# Designing a nanobody against a DUF2642 protein

A phenylalanine on a β-strand marks the binding site on this target, a DUF2642 domain-containing protein from Bacillaceae. The structures and outcomes described here come from computation, so they are plausible predictions that no experiment has checked.

Target sequence: MTKEIKIDNKKGGKKMNYDLFIVLSGLLGRTVTVSTDFAPVTGILSSIQFDYIVINEAAGTVVFVPTLAINSVREPI

Starting nanobody: QLQLQESGPGLVKPSETLSLTCTVSGGSVLSSNYFSSWIRQPPGKGLEWIGHIDHDEIPKYNPSLKNRVTISVDTSKNQFSLKLSSVTAADTAVYYCARGLPPIHRVDSRGQGTLVTVSS

Co-folded model of the target and the binder:
């Protein structure tokens, strides 16, 4: 079973940013799948910044994902 | 095949400007499908996005660097550059130049990295 944390992406964005930081802080260093406005990204969550996160994909590719583009975060099975 | 190589001084004094150049070979520094990017990794920490410049030479910078960043392109030399002003010890890191894929910044290629130490 996969636990998915959906991000309430309301206009204005401030509450979402704080809630998002709390959720992501618990997942730092773990493998996550992040659903975005574009393509989903899966890899190790290696850094959390105010405007973006860093995900290291299994092939060694680094992805910088804007926090406002994040729709959900889950740990893959 | 596309290659990126960082060059510049490995030691910079506090309050001065860190200046690096990335030389691109096997491809163009300006390409409509890619970002030319600078990232860094402080010792023992994760990768930090510094900024990028797109094919129209429009830059975007990490706001946490407090407007200390300038990225520019020299197409005649197929190079792009980083200037980071007013450095402190917190700016000590391995600096990488990279090519990224829009719209989220997926790093497609990056250089070997160069250590820049900020020290008296």
């Amino acid at each position: 079973m996969t636990k998915e944390i959906k991000i309430d992406n309301k206009k204005g964005g401030k509450k979402m940013n704080y809630d998002l930081f709390i959720v992501l802080s618990g997942l730092l260093g773990r493998t996550v799948t992040v659903s975005t406005d574009f393509a989903p990204v899966t890899g190790i969550l290696s850094s959390i910044q105010f405007d973006y996160i860093v995900i290291n994909e299994a092939a060694g590719t680094v992805v910088f994902v804007p926090t406002l583009a994040i729709n959900s975060v889950r740990e893959p099975i | 095949q596309l290659q990126l190589q960082e060059s510049g001084p490995g030691l910079v004094k506090p309050s001065e400007t860190l200046s690096l150049t990335c030389t691109v070979s096997g491809g163009s520094v300006l390409s409509s499908n890619y970002f030319s990017s600078w990232i860094r990794q402080p010792p023992g920490k994760g990768l930090e996005w510094i900024g990028h410049i797109d094919h129209d030479e429009i830059p975007k910078y990490n706001p946490s660097l407090k407007n200390r960043v300038t990225i520019s392109v020299d197409t005649s030399k197929n190079q792009f550059s980083l200037k980071l002003s007013s450095v402190t010890a917190a700016d000590t890191a391995v600096y990488y130049c990279a090519r990224g894929l829009p719209p989220i910044h997926r790093v497609d290629s990056r250089g070997q990295g160069t250590l820049v130490t900020v020290s008296s």

Numbering is sequential along each chain. At the start, the binder's CDR3 loop forms backbone hydrogen bonds with target Val62 and Phe64, while its framework meets those residues and target Tyr52. Each mutant carries edits to the binder and is compared with the baseline, the best design so far.

## 1. Pro103→Val/Val107→Ile

Pro103 rests on target Phe38, and Val107 on target Val62 and Phe64. What happens when both change?

The mutant ranks lower. It has no reliable placement on the target, so contacts cannot explain why.

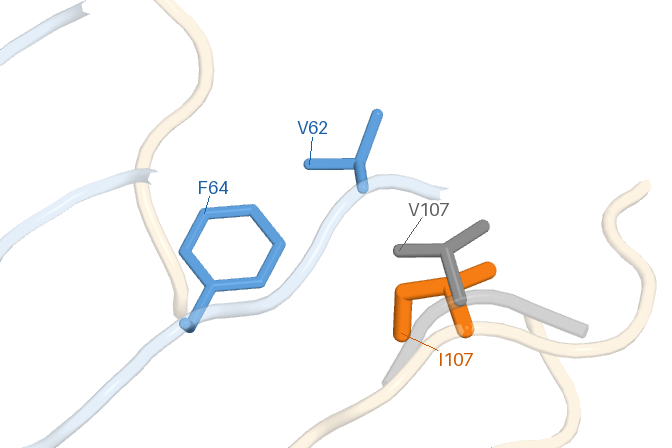
Val107→Ile near target Val62 and Phe64, with the old side chain gray, the new one orange and target residues blue. In every panel, a dashed line is a polar contact in that particular model; the text goes by what most predictions agree on, which may be fewer bonds.

## 2. Pro103→Val/His105→Val/Arg106→His

What if the edit at Pro103, beside target Phe38, comes with replacing His105, which touches target Phe64, and Arg106, which forms a salt bridge with target Glu57?

The modelled interaction gets weaker, and the binder's position is uncertain. Histidine, shorter than arginine and mostly neutral, is probably a poorer partner for the glutamate.

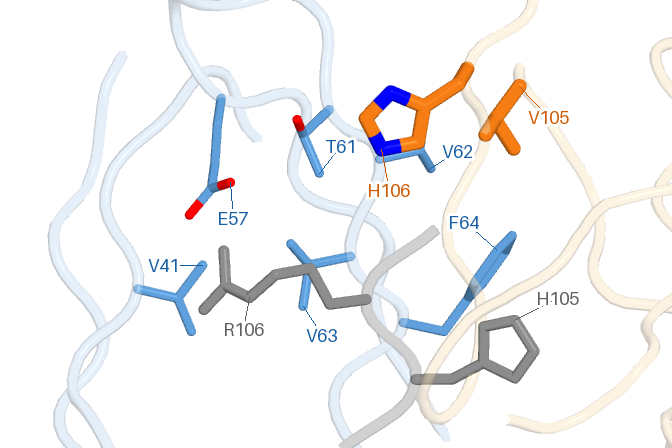
Arg106→His/His105→Val overlaid on the earlier pose, near target Glu57 and Phe64.

## 3. Gly100→Leu/Ile104→Val/His105→Arg

Gly100 has no lasting contact, Ile104 lies against target Phe38 and Pro66, and His105 meets target Phe64. How does replacing all three fare?

It ranks far higher and becomes the baseline. Leu100 reaches target Phe64, Val104 touches target Val63 and Pro66, and Arg105 keeps the packing and backbone bond to Phe64. In the framework, Leu47 gains target Phe64, and Pro63 gains target Phe50 and Asp51. Fuller packing may explain the gain, though no single edit can be credited.

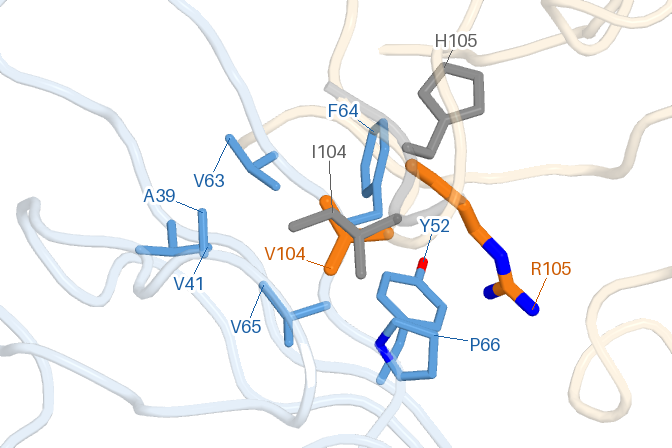
Ile104→Val/His105→Arg with target Val63, Phe64 and Pro66.

## 4. Leu100→Ile/Arg105→Thr/Arg106→Gln

With Leu100 and Arg105 against target Phe64 and Arg106 paired with target Glu57, what do these edits do?

They are predicted to destabilize the complex greatly, and no dependable arrangement emerges. Removing two positive charges, one from a salt bridge, is a possible cause.

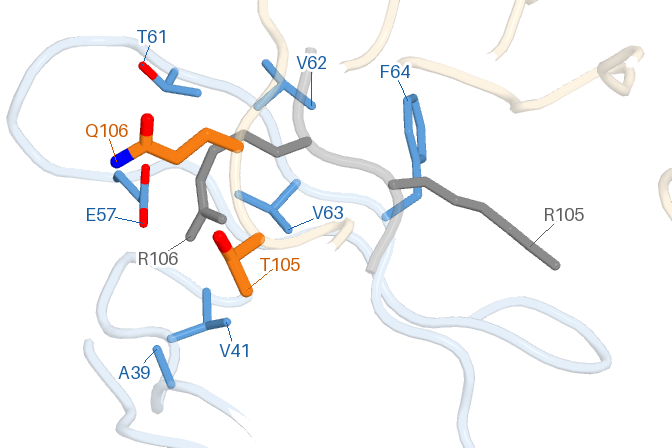
Arg106→Gln/Arg105→Thr overlaid on the earlier pose, near target Glu57 and Phe64.

## 5. Val104→Tyr/Arg106→Met

Val104 touches target Val63 and Pro66, and Arg106 lies along target Thr61 and Val63 while pairing with Glu57. How do tyrosine and methionine compare?

This mutant ranks far lower, with its docking unresolved. Tyrosine may be too bulky, and methionine cannot form a salt bridge.

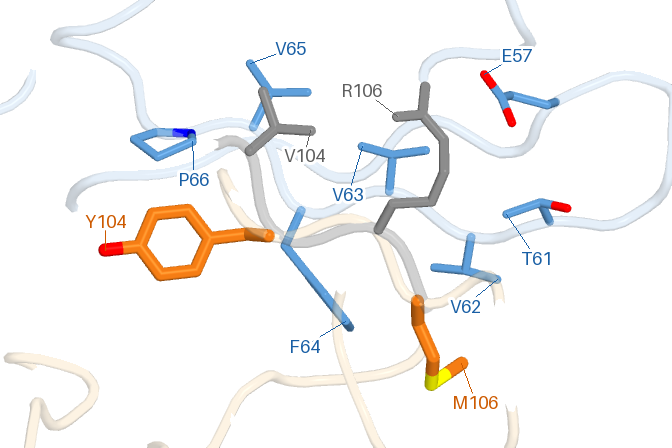
Val104→Tyr/Arg106→Met overlaid on the earlier pose, near target Glu57, Val63 and Pro66.

## 6. Arg105→Phe/Val107→Ile

Arg105 and Val107 bond to the backbone of target Phe64 and Val62, respectively. What follows from changing their side chains?

The pair is computed to be strongly unfavorable. No trustworthy geometry results, so the cause remains open.

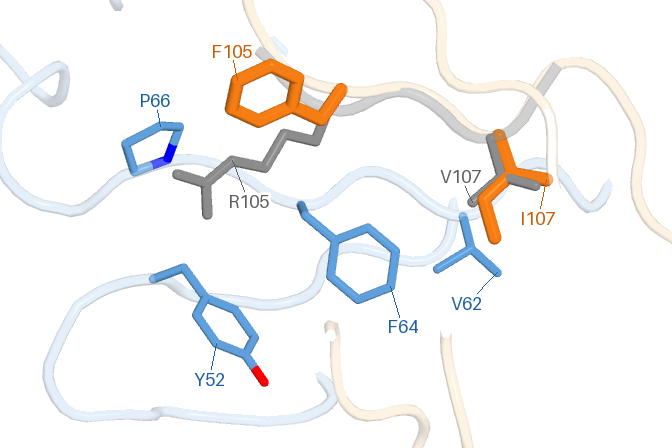
Arg105→Phe/Val107→Ile with target Val62 and Phe64.

## 7. Pro103→Gly

What happens without the proline ring that leans on target Phe38?

The modelled interaction gets stronger, and the edit is carried forward. Gly103 only grazes target Phe38 and Pro66, but binder Val104 gains target Thr36, Phe38 and Val41. A more flexible backbone probably lets the valine settle into this largely nonpolar patch.

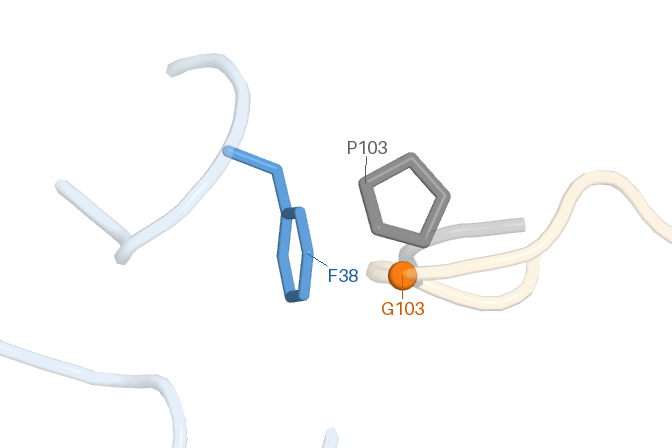
Pro103→Gly beside target Phe38.

## 8. Arg105→Gly

How does glycine fare in place of Arg105, which lies against target Phe64 and Pro66?

It ranks far lower. The backbone bond to Phe64 survives, but the packing disappears. Binder Leu47 also loses target Phe64, and binder Pro63 loses target Phe50. This suggests that the side chain helps seat the wider interface.

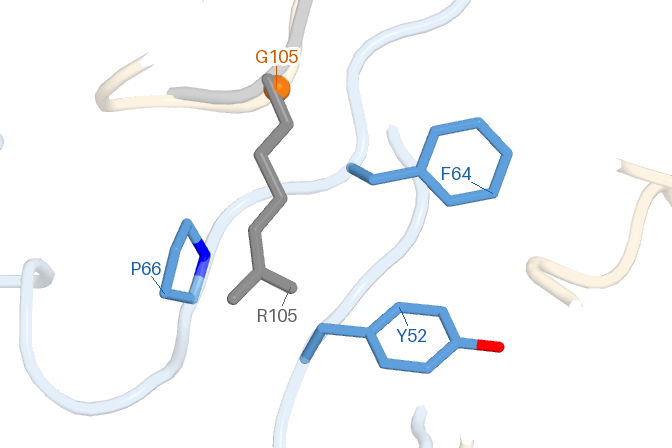
Arg105→Gly with target Tyr52, Phe64 and Pro66.

## 9. Pro102→Ala/Asp108→Thr

Neither Pro102 nor Asp108 touches the target consistently. Does editing them matter?

Together the edits are predicted to stabilize the complex, and both join the baseline. Neither new residue makes steady contact, but binder Lys60 gains a salt bridge with target Asp51. The effect seems indirect, perhaps through loop shape or the removal of a negative charge.

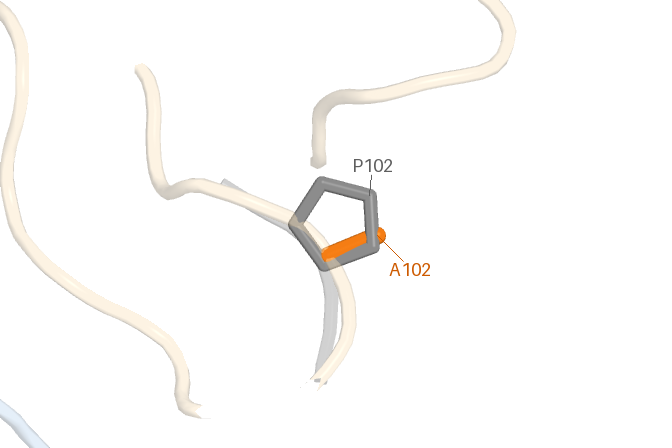
Pro102→Ala, with no target residue close enough to draw.

## 10. Val104→Leu/Arg105→Phe

Val104 now nestles among target Thr36, Phe38, Val41 and Val63, while Arg105 covers target Phe64 and Pro66. What do leucine and phenylalanine bring?

The modelled interaction gets much weaker. Leu104 trades target Val41 and Val63 for Val65, and Phe105 loses target Pro66. The binder's Lys60 salt bridge and Pro63 contacts also vanish. Either edit may be shifting how the binder sits.

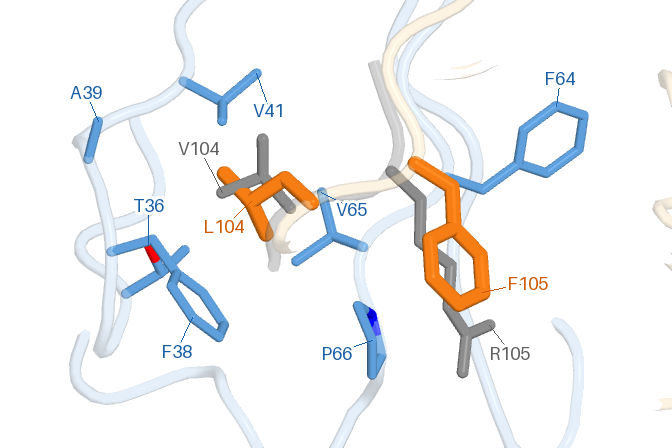
Val104→Leu/Arg105→Phe with target Phe38, Val41, Phe64 and Val65.

## 11. Val104→Met

What if only Val104 changes, amid target Thr36, Phe38, Val41 and Val63?

Methionine is computed to be highly unfavorable. It touches only target Phe38 and Ala39, and binder Lys60 loses its salt bridge. The longer chain apparently cannot fit where compact valine does.

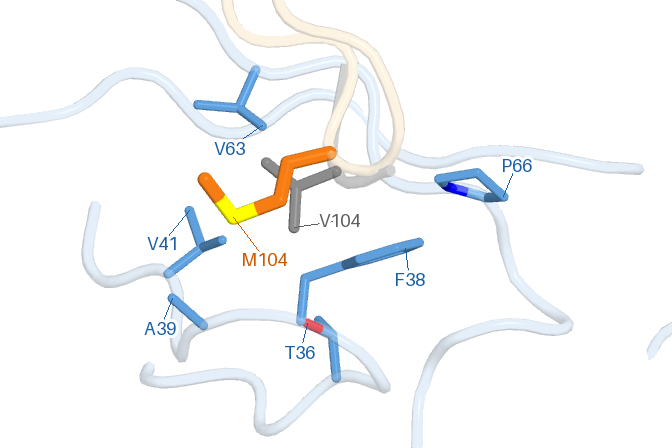
Val104→Met with target Phe38, Ala39, Val41 and Val63.

## 12. Phe35→Tyr/Val104→Ile/Arg105→Met

Phe35 in CDR1 has no regular contact, Val104 occupies the patch around target Val41, and Arg105 meets target Phe64 and Pro66. How does this trio of edits rank?

It ranks lower. Tyr35 stays clear of the target, Ile104 loses target Val63, Met105 loses target Pro66, and the binder's Lys60 salt bridge goes. Isoleucine, branched like valine, keeps most of the patch, which may limit the damage.

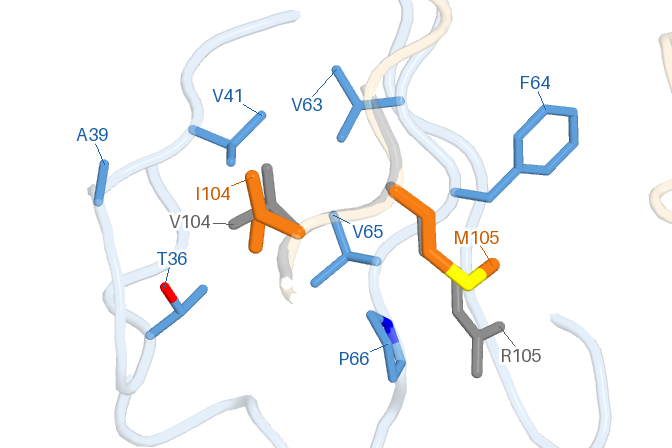
Val104→Ile/Arg105→Met with target Val41, Val63, Phe64 and Pro66.

## 13. Gly103→Arg/Arg106→His/Val107→Met

Gly103 brushes target Phe38 and Pro66, Arg106 pairs with target Glu57, and Val107 sits on target Val62 and Phe64. What comes of replacing them?

A large destabilization of the complex is predicted, and the binder cannot be placed reliably. Crowding or a lost salt bridge could contribute.

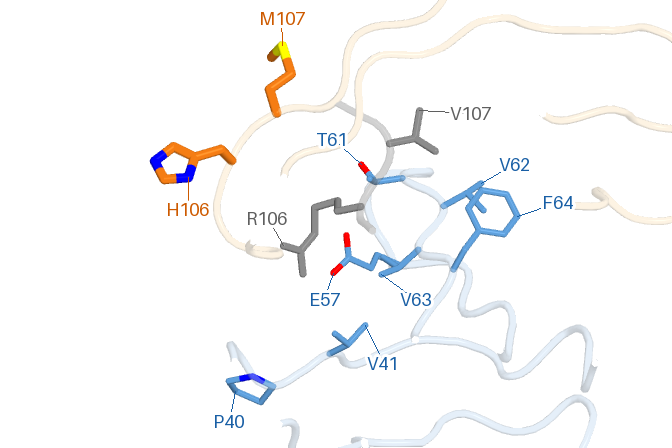
Arg106→His/Val107→Met overlaid on the earlier pose, near target Glu57, Val62 and Phe64.

## 14. Phe35→Tyr

Phe35 makes no steady contact with the target. What does adding a hydroxyl do on its own?

The mutant ranks about the same, so the baseline stays. Tyr35 finds no lasting partner. Binder Lys60 loses its salt bridge here too, suggesting that this bridge alone counts for little.

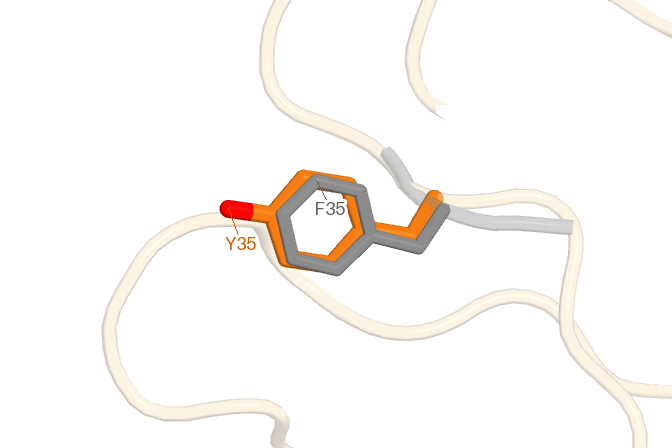
Phe35→Tyr, with no target residue close enough to draw.

## 15. Leu100→His

Leu100 by now only skims target Phe64. How does histidine do there?

The modelled interaction gets weaker. His100 holds no steady contact, so even a light nonpolar touch may be useful, or leucine may help shape the loop.

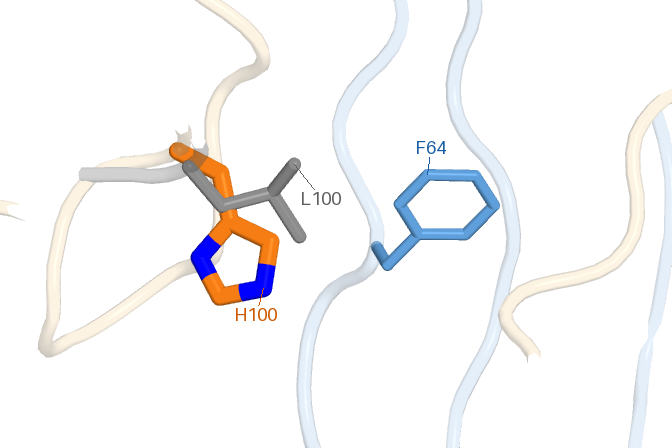
Leu100→His beside target Phe64.

## 16. Val104→Phe/Arg106→Phe

What if aromatic rings replace Val104, next to target Phe38 and Val41, and Arg106, the partner of target Glu57?

The mutant ranks far lower and has no well-defined position. Excess bulk at 104 and a missing charge at 106 are both plausible causes.

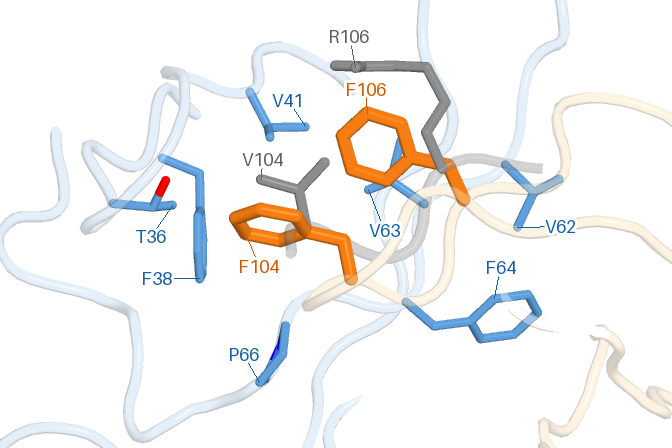
Val104→Phe/Arg106→Phe overlaid on the earlier pose, near target Phe38, Val41 and Val63.

## 17. Gly103→Ile/Val104→Phe

Gly103 scarcely reaches target Phe38 and Pro66, while Val104 contacts target Thr36, Phe38, Val41 and Val63. What does enlarging both do?

The change is computed to be very unfavorable. The resulting geometry is uncertain, but the loop may lack room for these side chains.

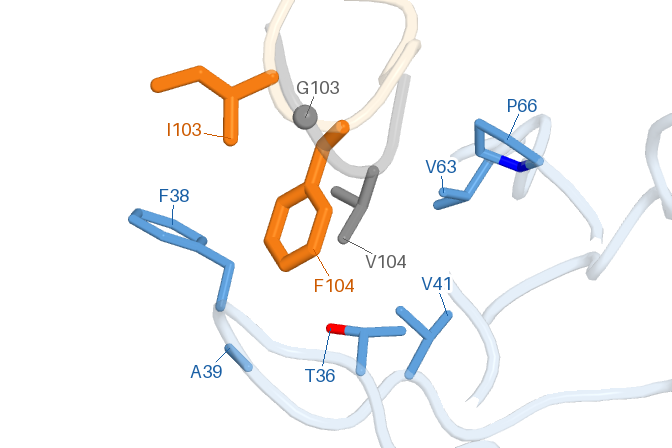
Val104→Phe/Gly103→Ile with target Thr36, Phe38, Val41 and Pro66.

## What this target wants from a binder

The best design is mutant 9, which carries Gly100→Leu/Pro102→Ala/Pro103→Gly/Ile104→Val/His105→Arg/Asp108→Thr. It ranks far higher than the start, and its interface is predicted with confidence.

Final sequence: QLQLQESGPGLVKPSETLSLTCTVSGGSVLSSNYFSSWIRQPPGKGLEWIGHIDHDEIPKYNPSLKNRVTISVDTSKNQFSLKLSSVTAADTAVYYCARLLAGVRRVTSRGQGTLVTVSS

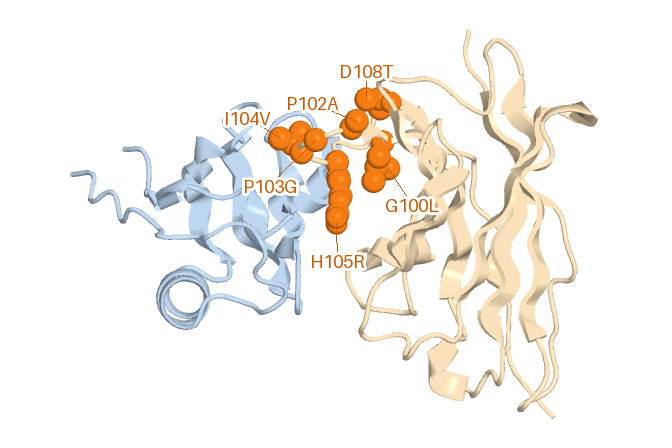
The final complex, with the target pale blue, the binder pale orange and side chains that differ from the start as orange spheres.

The predictions favor a CDR3 whose residues 105 and 107 pair with the backbone of target Phe64 and Val62. Framework Ile39, Leu47 and Trp49 add nonpolar cover for Phe64, and binder Trp49 and Asn62 hydrogen-bond to target Tyr52.

Within the loop, they favor a small, branched valine at 104, flexible glycine at 103, a long arginine at 105 across target Phe64 and Pro66, and leucine over histidine at 100. Arg106, paired with target Glu57, and compact Val107 also appear worth keeping, although neither is edited alone. Ala102 and Thr108 help as a pair, without steady contact.

The changes to avoid, according to the predictions, are enlarging residue 104, stripping the side chain from 105 and, less certainly, removing the charge at 106 or adding bulk at 103 or 107.